Researcher: The target is lipid A 3-O-deacylase from Thermodesulfobacteriota.
Target: MVTAALARRIGAYEDKASFEIEGQIVKHFNIQTHWELNALIVARWEAFWWDDVLDTSVAFGLGPSYAADEPEIETEIYGDTSQFMIYWMLELALGLPDYPRVALITRIHHRSDAFGLIADEGGSNALAFGLKWRF
Starting binder: NDDDEELTFSVDIPISNDEMVLVADDIREGAEDIEEEVEEAEEDDDDDDDHDEEIKILRALLDVLKLLQLMVAIGLFLQQ

Structure prediction before any mutation:
Amino acid sequence: MVTAALARRIGAYEDKASFEIEGQIVKHFNIQTHWELNALIVARWEAFWWDDVLDTSVAFGLGPSYAADEPEIETEIYGDTSQFMIYWMLELALGLPDYPRVALITRIHHRSDAFGLIADEGGSNALAFGLKWRF
Amino acid sequence: NDDDEELTFSVDIPISNDEMVLVADDIREGAEDIEEEVEEAEEDDDDDDDHDEEIKILRALLDVLKLLQLMVAIGLFLQQ
Repeated sequence: MVTAALARRIGAYEDKASFEIEGQIVKHFNIQTHWELNALIVARWEAFWWDDVLDTSVAFGLGPSYAADEPEIETEIYGDTSQFMIYWMLELALGLPDYPRVALITRIHHRSDAFGLIADEGGSNALAFGLKWRF
Repeated sequence: NDDDEELTFSVDIPISNDEMVLVADDIREGAEDIEEEVEEAEEDDDDDDDHDEEIKILRALLDVLKLLQLMVAIGLFLQQ
């Protein structure tokens, strides 16, 4: 899978915490090729004693997830029903203070059915590695 | 309010809970290695300026690894 995400900060608490909305487009390449659309509210903690050496933040995001199938003749009838799920993610972002516009990120994210926020079988987990660009 | 927007691109790898446990073990081992380096550096008192900066960097790396450990543990807990 690959993810492209766009976020905007919508609130902050001093220089310690921020709140964001994030939209994501995910492309799945495995057995079936499909798109996933996610919308999140994100809470981010930004204050660590070592920030002057390594710019660090952690975040938690939560919101709806929509899995859309590609239009195909065989799957048009059976695959047209899009499935809503709940998406959450945990993110660690690391950057250098001299380059504040760029960060390396890692995420753990999970999708589950409506009752499956705690359920152990109802979802998928992913480990993500990427880059974040602030502008 | 300079940079209010962020763009993220990632490669996302499906992973099982058993694989996540192995990742947690690797992070713990890395943290133990860094902690040993910090202990060795704190016992050396020859060069205060370079020494203090090195210890600060190593402590930062150790605390980042502890954040990663916590993140993986929370992820596993939320999934069971």
The structures and binding effects discussed here are plausible, but all are computed predictions, not measurements. The first mutant carries three substitutions: Leu7Ile and Asp12Ser in the binder's first strand, and Lys56Glu in its second helix. How does it compare with the starting design, our first parent?

Modeller: The modelled interface deteriorates. In the parent, Asp12 hydrogen-bonds to target Thr3 and His109; Ser12 loses both bonds and its contact with His109. Lys56 forms a salt bridge with target Asp52 and lies against Trp49, whereas Glu56 keeps only Val53. Ile7 holds its backbone bond to Trp133 and adds side-chain contact there and with Phe135. A likely factor is the reversed charge at 56, which would now repel Asp52, but the three changes can't be separated. The parent stays.

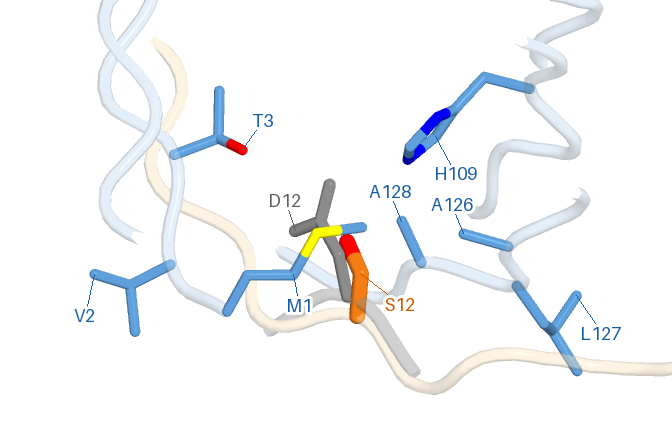
Asp12Ser near target residues Met1, Thr3, His109 and Ala128, with the old side chain gray, the new one orange and the target blue. The close-ups each come from a single predicted structure, whose polar contacts are dashed; the text counts only contacts that most of the models share.

Researcher: Next is a single substitution in the same strand, Phe9Tyr. Does one added hydroxyl matter?

Modeller: The modelled interface holds steady. Phe9 touches target Ala4 and pairs through its backbone with Leu131. Tyr9 keeps both and also reaches Val2. The aromatic ring is retained, which probably explains the small effect. The parent is unchanged.

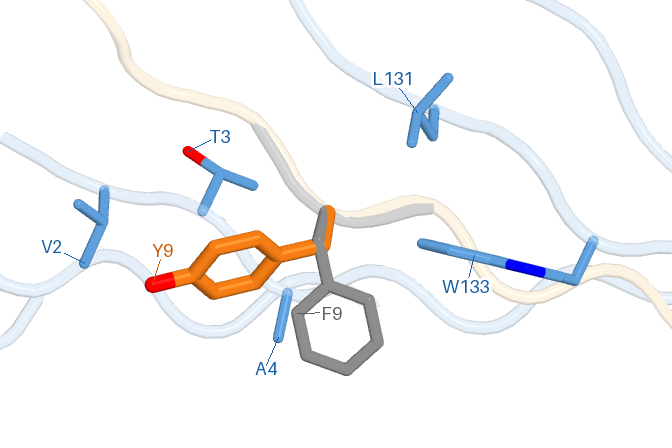
Phe9Tyr beside target residues Val2, Ala4 and Leu131.

Researcher: The next mutant combines Glu5Tyr at the start of the strand, Ile15Gln in the loop after it, and Lys56Asn in the second helix. What happens?

Modeller: The modelled interface deteriorates. Glu5 has a salt bridge with target Arg8; Tyr5 replaces it with a hydrogen bond and still lies against Arg8 and Phe135. Gln15 keeps the backbone bond to Asn125 but, of three side-chain contacts, only Leu127 remains. Asn56 has no lasting contact with the target. Neutral Asn can't replace the salt bridge of Lys56 with Asp52, which may contribute, though no single change can be blamed. The parent stays.

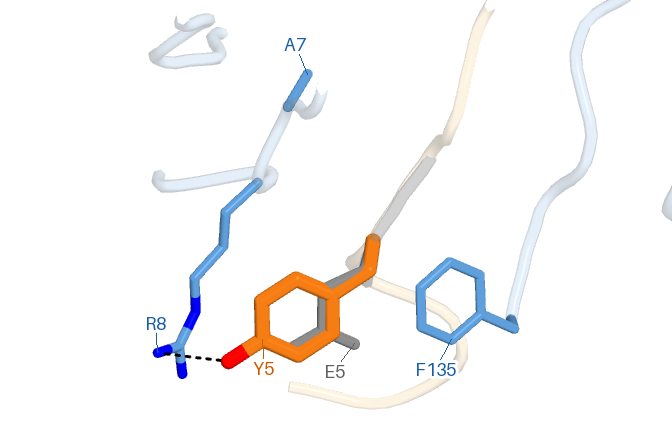
Glu5Tyr next to target residues Arg8 and Phe135.

Researcher: Now two strand positions become lysine, Glu6Lys and Ser10Lys, and Gln79Met changes the end of the second helix. Does the added positive charge help?

Modeller: Overall, the modelled interface is about level with the parent's. Glu6 pairs with target Lys132 and Arg134 but sits near the like-charged Glu20. Lys6 reverses this, pairing with Glu20 while sitting near Arg44. Lys10 gains hydrogen bonds to Thr3 and His109, yet lies close to positive Arg107. Met79 gives up a hydrogen bond to Asn125 and contact with His110. Favorable and unfavorable charges may roughly cancel. None of these changes is carried forward.

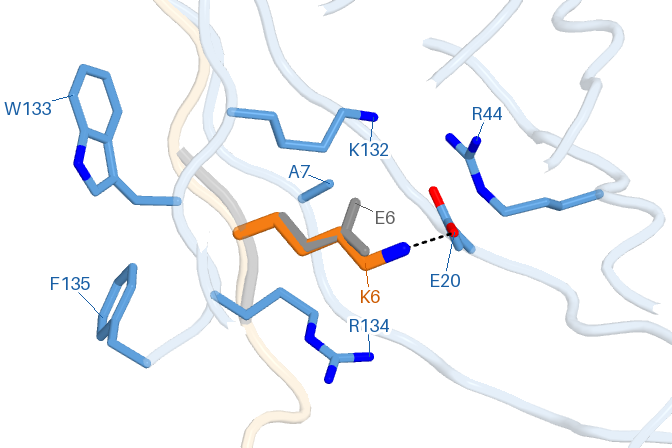
Glu6Lys among target residues Glu20, Arg44, Lys132 and Arg134.

Researcher: The next mutant has Thr8Asp, Phe9Tyr again, and Gln79Ser. Is it any different?

Modeller: Yes, the modelled interface improves, and this mutant becomes the parent. Thr8 hydrogen-bonds to target Lys132; Asp8 forms salt bridges with Lys132 and Arg107, though Glu22 and Glu91 are also nearby. Tyr9 again adds Val2. Ser79 keeps the hydrogen bond to Asn125 but leaves Trp88 and His110. Pairing a negative charge with two positive ones may help, but since Phe9Tyr alone made no difference, the gain could come from Asp8, Ser79 or the combination.

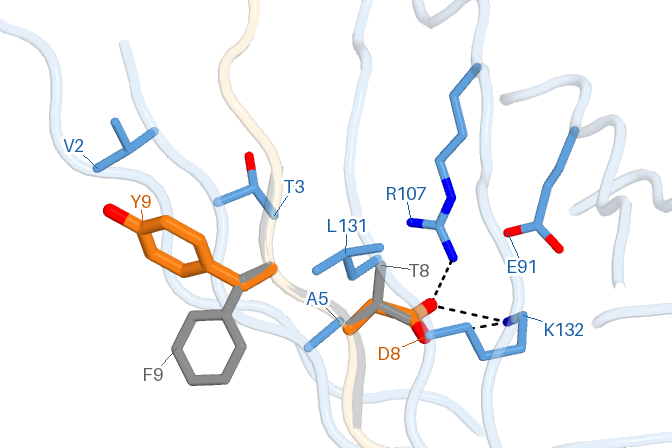
Thr8Asp and Phe9Tyr near target residues Val2, Arg107, Leu131 and Lys132.

Researcher: So the parent now carries Asp8, Tyr9 and Ser79. Asp8Ser removes the new charge by itself. What does that show?

Modeller: The modelled interface barely changes. Ser8 loses both salt bridges but keeps its backbone bond to target Ala5 and its contact with Lys132. It also relieves the closeness to Glu22 and Glu91, so loss and relief may offset each other. The charge at position 8 therefore isn't a proven source of the earlier gain. Asp8 stays in the parent.

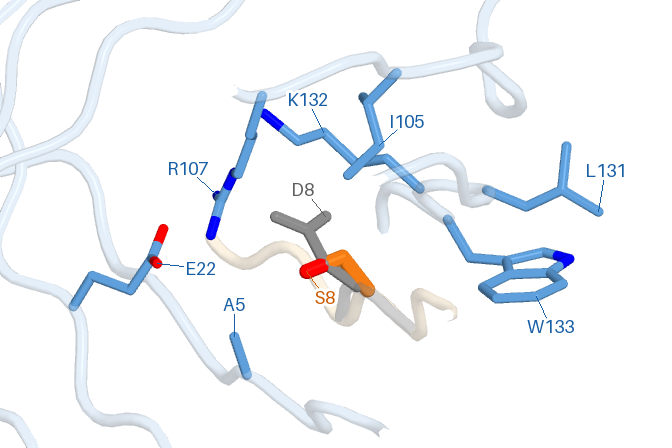
Asp8Ser near target residues Ala5, Glu22, Arg107 and Lys132.

Researcher: On the second helix, Asp63His puts an aromatic ring near the target's tryptophans. Is that useful?

Modeller: The modelled interface stays about the same. Asp63 hydrogen-bonds to target Trp49 and touches Trp50; His63 drops the bond but lies against both rings. Lys56 and Arg59 lose their contacts with Trp49. Ring contact may make up for the missing hydrogen bond. The parent keeps Asp63.

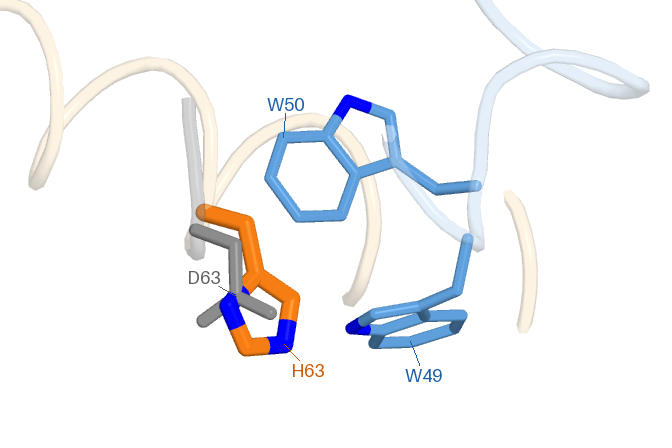
Asp63His facing target residues Trp49 and Trp50.

Researcher: One turn further along that helix, Leu67Gln swaps a greasy side chain for a polar one. Does the site object?

Modeller: Hardly: the modelled interface is on a par with the parent's. Like Leu67, Gln67 touches target Phe48 and Trp50. The two side chains are similar in length, which may be why the polar one is tolerated. Leu67 remains in the parent.

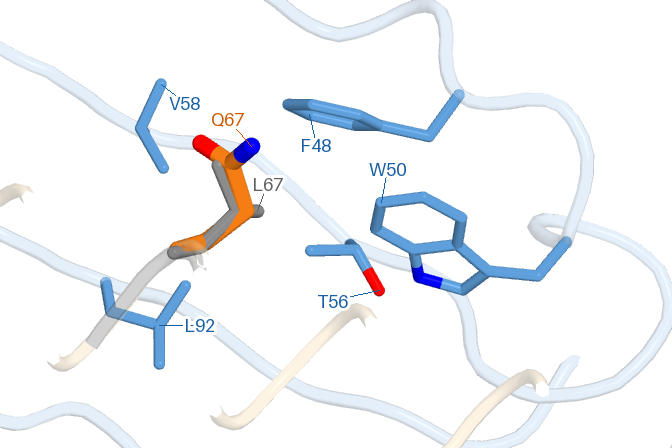
Leu67Gln beside target residues Phe48 and Trp50.

Researcher: The next mutant brings in larger hydrophobic or aromatic groups: Asp8Phe in the strand, Ile15Leu in the loop and Val64Tyr in the second helix. How does it fare?

Modeller: The modelled interface deteriorates sharply. Phe8 gives up the salt bridges with target Arg107 and Lys132 for contacts with Ala5, Ile105, Arg107 and Gly130. Leu15 keeps its backbone bond to Asn125 but touches only Leu127. Tyr64 leaves Trp50 and reaches Thr56 and Leu92 while keeping Leu94. The bulky new rings may disturb the fit, although the three effects aren't separated. The parent stands.

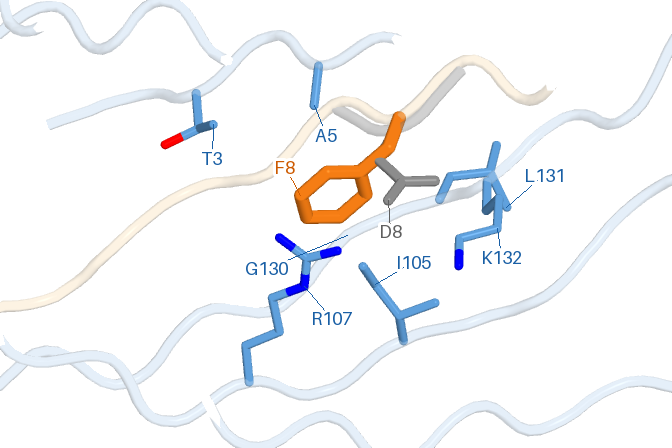
Asp8Phe among target residues Ala5, Ile105, Arg107, Gly130 and Lys132.

Researcher: Leu7Ile returns, now with Ile13Gly in the same strand and Lys56Arg in the helix. Arginine at least keeps the positive charge. Is that enough?

Modeller: No, the modelled interface is much worse. Ile7 loses the backbone bond to target Trp133, though it touches Phe135. Gly13 keeps its backbone bond to Leu127. Arg56 retains the salt bridge with Asp52 but not the contacts with Trp49 and Val53. Glycine's flexibility may loosen the strand, but the mutant doesn't test that alone. The parent is unchanged.

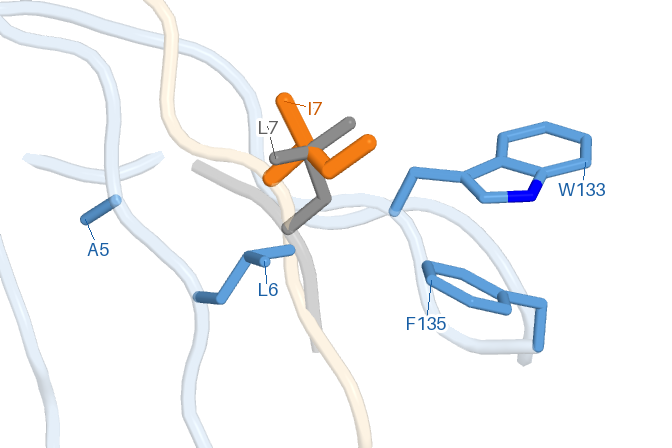
Leu7Ile near target residues Trp133 and Phe135.

Researcher: The next mutant joins Asp3Ile in the leading loop, Leu7Met in the strand and Leu78Ile near the end of the second helix. What is the result?

Modeller: The modelled interface deteriorates. Asp3 has a salt bridge with target Arg101; Ile3 instead lies against Arg101, Arg134 and Phe135. Met7 keeps the backbone bond to Trp133. Ile78 still touches Trp88 but loses a backbone bond to Ala119. These contacts don't clearly explain the decline, or show which substitution causes it. The parent stays.

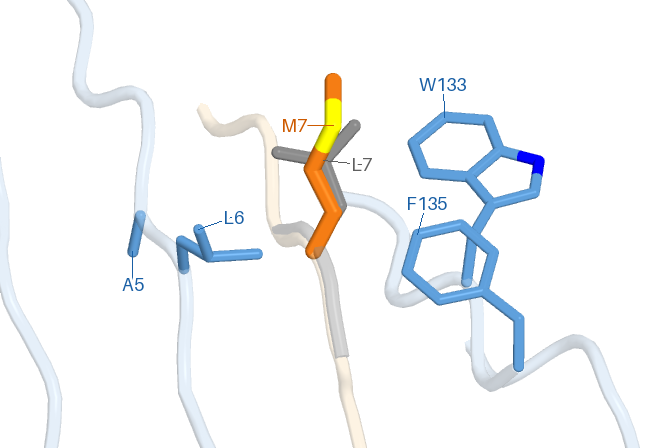
Leu7Met near target residues Trp133 and Phe135.

Researcher: Position 15 comes up alone this time, as Ile15Val. Does trimming the side chain cost anything?

Modeller: Nothing noticeable; the modelled interface is essentially unchanged. Val15 keeps the backbone bond to target Asn125 and the contacts with Asn125, Ala126 and Leu127. Valine is smaller but still branched and hydrophobic, which probably suffices here. Ile15 stays in the parent.

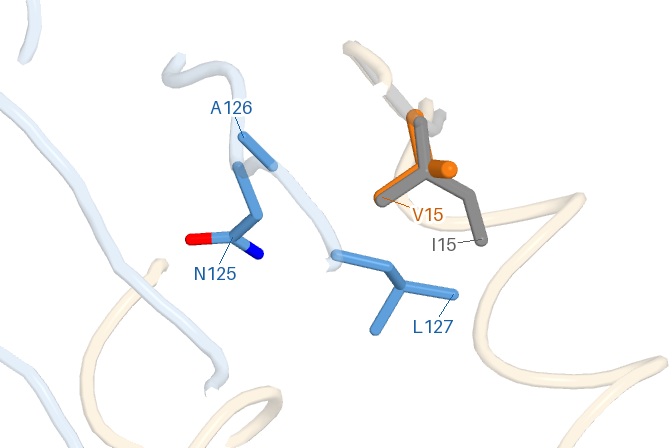
Ile15Val beside target residues Asn125, Ala126 and Leu127.

Researcher: Tyr9Val removes the aromatic ring in the strand. Is that ring needed?

Modeller: Apparently not, as the modelled interface comes out much the same. Val9 loses the contacts with target Val2 and Ala4 but keeps the backbone bond to Leu131. That shared backbone bond may matter more than the side chain. The parent keeps Tyr9.

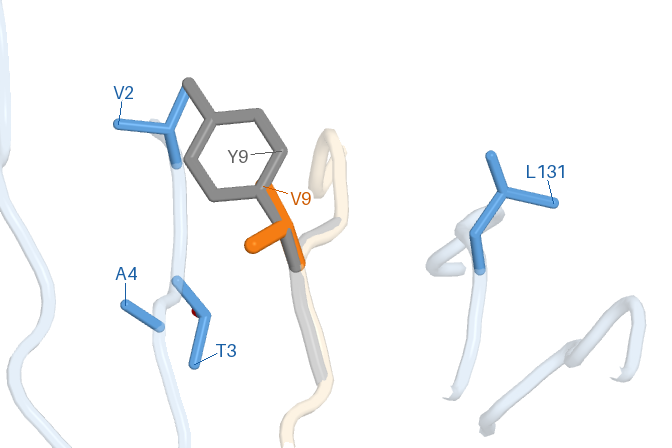
Tyr9Val near target residues Val2, Ala4 and Leu131.

Researcher: Another triple: Asp8Asn in the strand, with Arg59Trp and Leu68Thr in the second helix. How does it do?

Modeller: The modelled interface deteriorates. Asn8 replaces the salt bridges with target Arg107 and Lys132 by a hydrogen bond to Lys132. Trp59 still lies against Trp49, as Arg59 does. Thr68 nearly loses contact with Leu92. Threonine's smaller, more polar side chain may suit that leucine less well, but the changes arrive together. The parent remains.

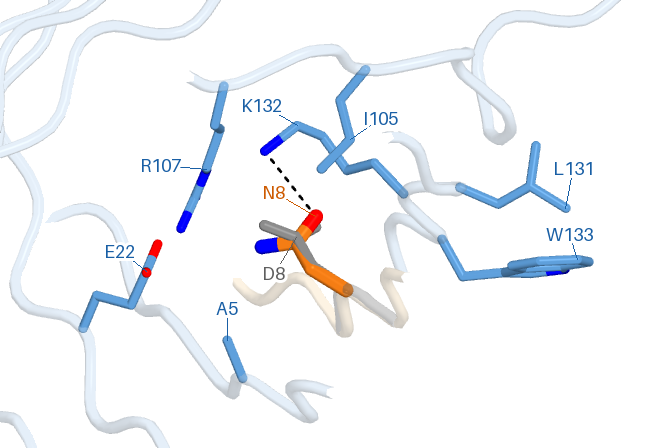
Asp8Asn near target residues Ala5, Ile105, Arg107 and Lys132.

Researcher: Position 67 again, this time as Leu67Phe. Would a ring suit the neighboring aromatics?

Modeller: It doesn't: the modelled interface deteriorates sharply, from this one substitution. Phe67 leaves target Phe48 and Trp50 and lies against Val58 and Leu92 instead. The larger, more rigid ring probably doesn't fit where leucine does. The parent keeps Leu67.

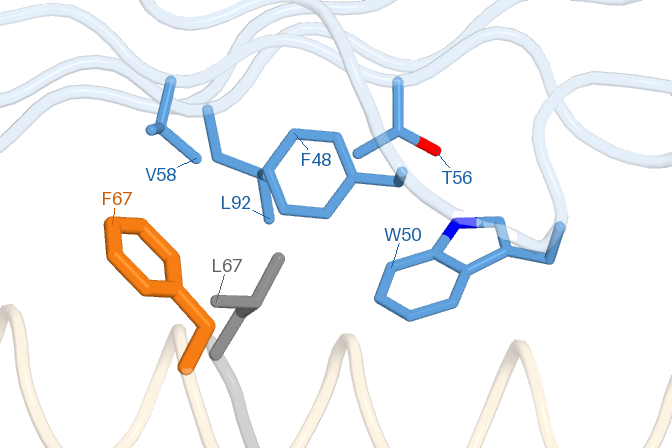
Leu67Phe among target residues Phe48, Trp50, Val58 and Leu92.

Researcher: Back in the leading loop, Asp3His is made alone. It gives up a negative charge close to arginines. What follows?

Modeller: The modelled interface improves, and His3 joins Asp8, Tyr9 and Ser79 in the parent. The salt bridge between Asp3 and target Arg101 goes, while His3 lies against Arg101, Arg134 and Phe135. Its aromatic ring may suit this mix of arginine and phenylalanine. Ile3 touched the same three residues in a losing mutant, but two other changes came with it, so contacts alone don't settle the matter.

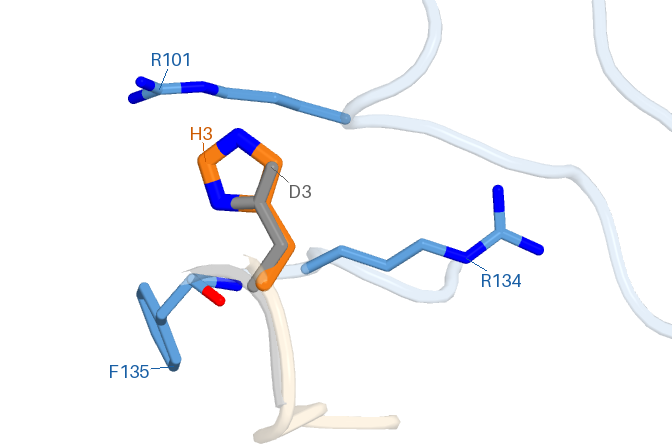
Asp3His beside target residues Arg101, Arg134 and Phe135.

Researcher: With that parent, Glu6Thr removes a charge from the strand. Does the modelled interface suffer?

Modeller: It stays roughly level. Thr6 loses the salt bridges with target Lys132 and Arg134 but still touches both, and keeps its backbone bond to Ala7. It also removes the negative charge near Glu20, which may balance the loss. Glu6 stays.

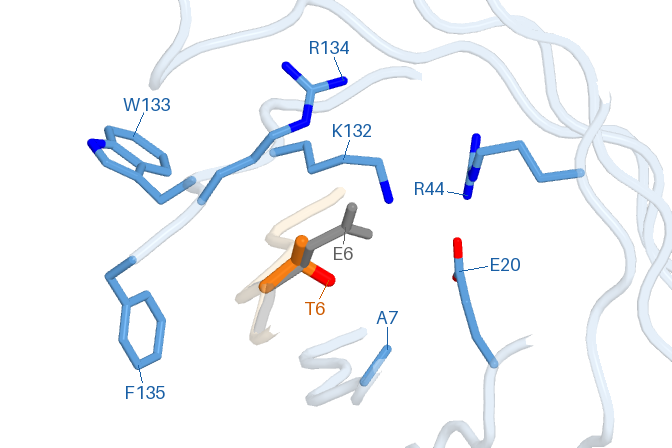
Glu6Thr near target residues Ala7, Glu20, Lys132 and Arg134.

Researcher: Which design ends up best?

Modeller: The last parent, predicted to bind better than the starting design. It differs by Asp3His, Thr8Asp, Phe9Tyr and Gln79Ser.
Final binder: NDHDEELDYSVDIPISNDEMVLVADDIREGAEDIEEEVEEAEEDDDDDDDHDEEIKILRALLDVLKLLQLMVAIGLFLSQ

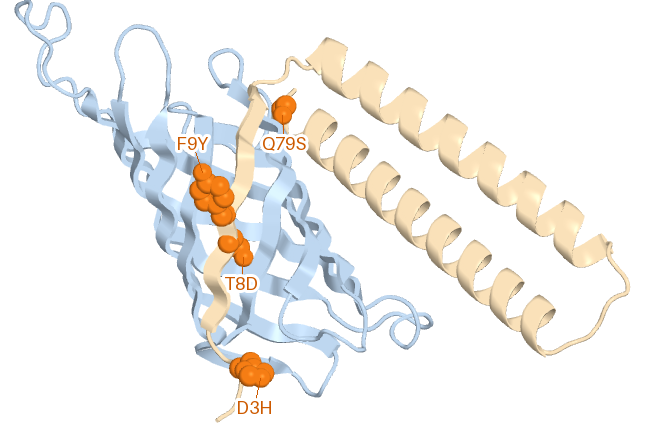
The whole final complex, with the target pale blue, the binder pale orange and the side chains that differ from the start shown as orange spheres.

Researcher: What, then, does this target want from a binder?

Modeller: The predictions favor two elements. The first is a strand, roughly residues 4 to 13, paired backbone to backbone with the target's edge from Met1 to Arg9 and from Leu127 to Phe135. Side chains at 6 and 9 can vary there, and Ser8 does as well as Asp8. Position 7 is best left as leucine and 13 as isoleucine, though their replacements were tested only in company.

The second is a helix lying across Phe48, Trp49, Trp50 and the hydrophobic strands beside them. Position 67 wants a side chain of leucine's size, even a polar one, and not phenylalanine. Position 63 accepts Asp or His. Lysine at 56 looks worth keeping for its link to Asp52 and its contact with Trp49, since mutants with Glu, Asn or Arg there all do worse, always alongside other changes.

Between them, position 15 favors a branched hydrophobic residue, Ile or Val. In the leading loop, histidine at 3 is the clearest single gain. What to avoid, on these predictions, is extra bulk in the helix where it meets the tryptophans, and changing several settled contacts at once.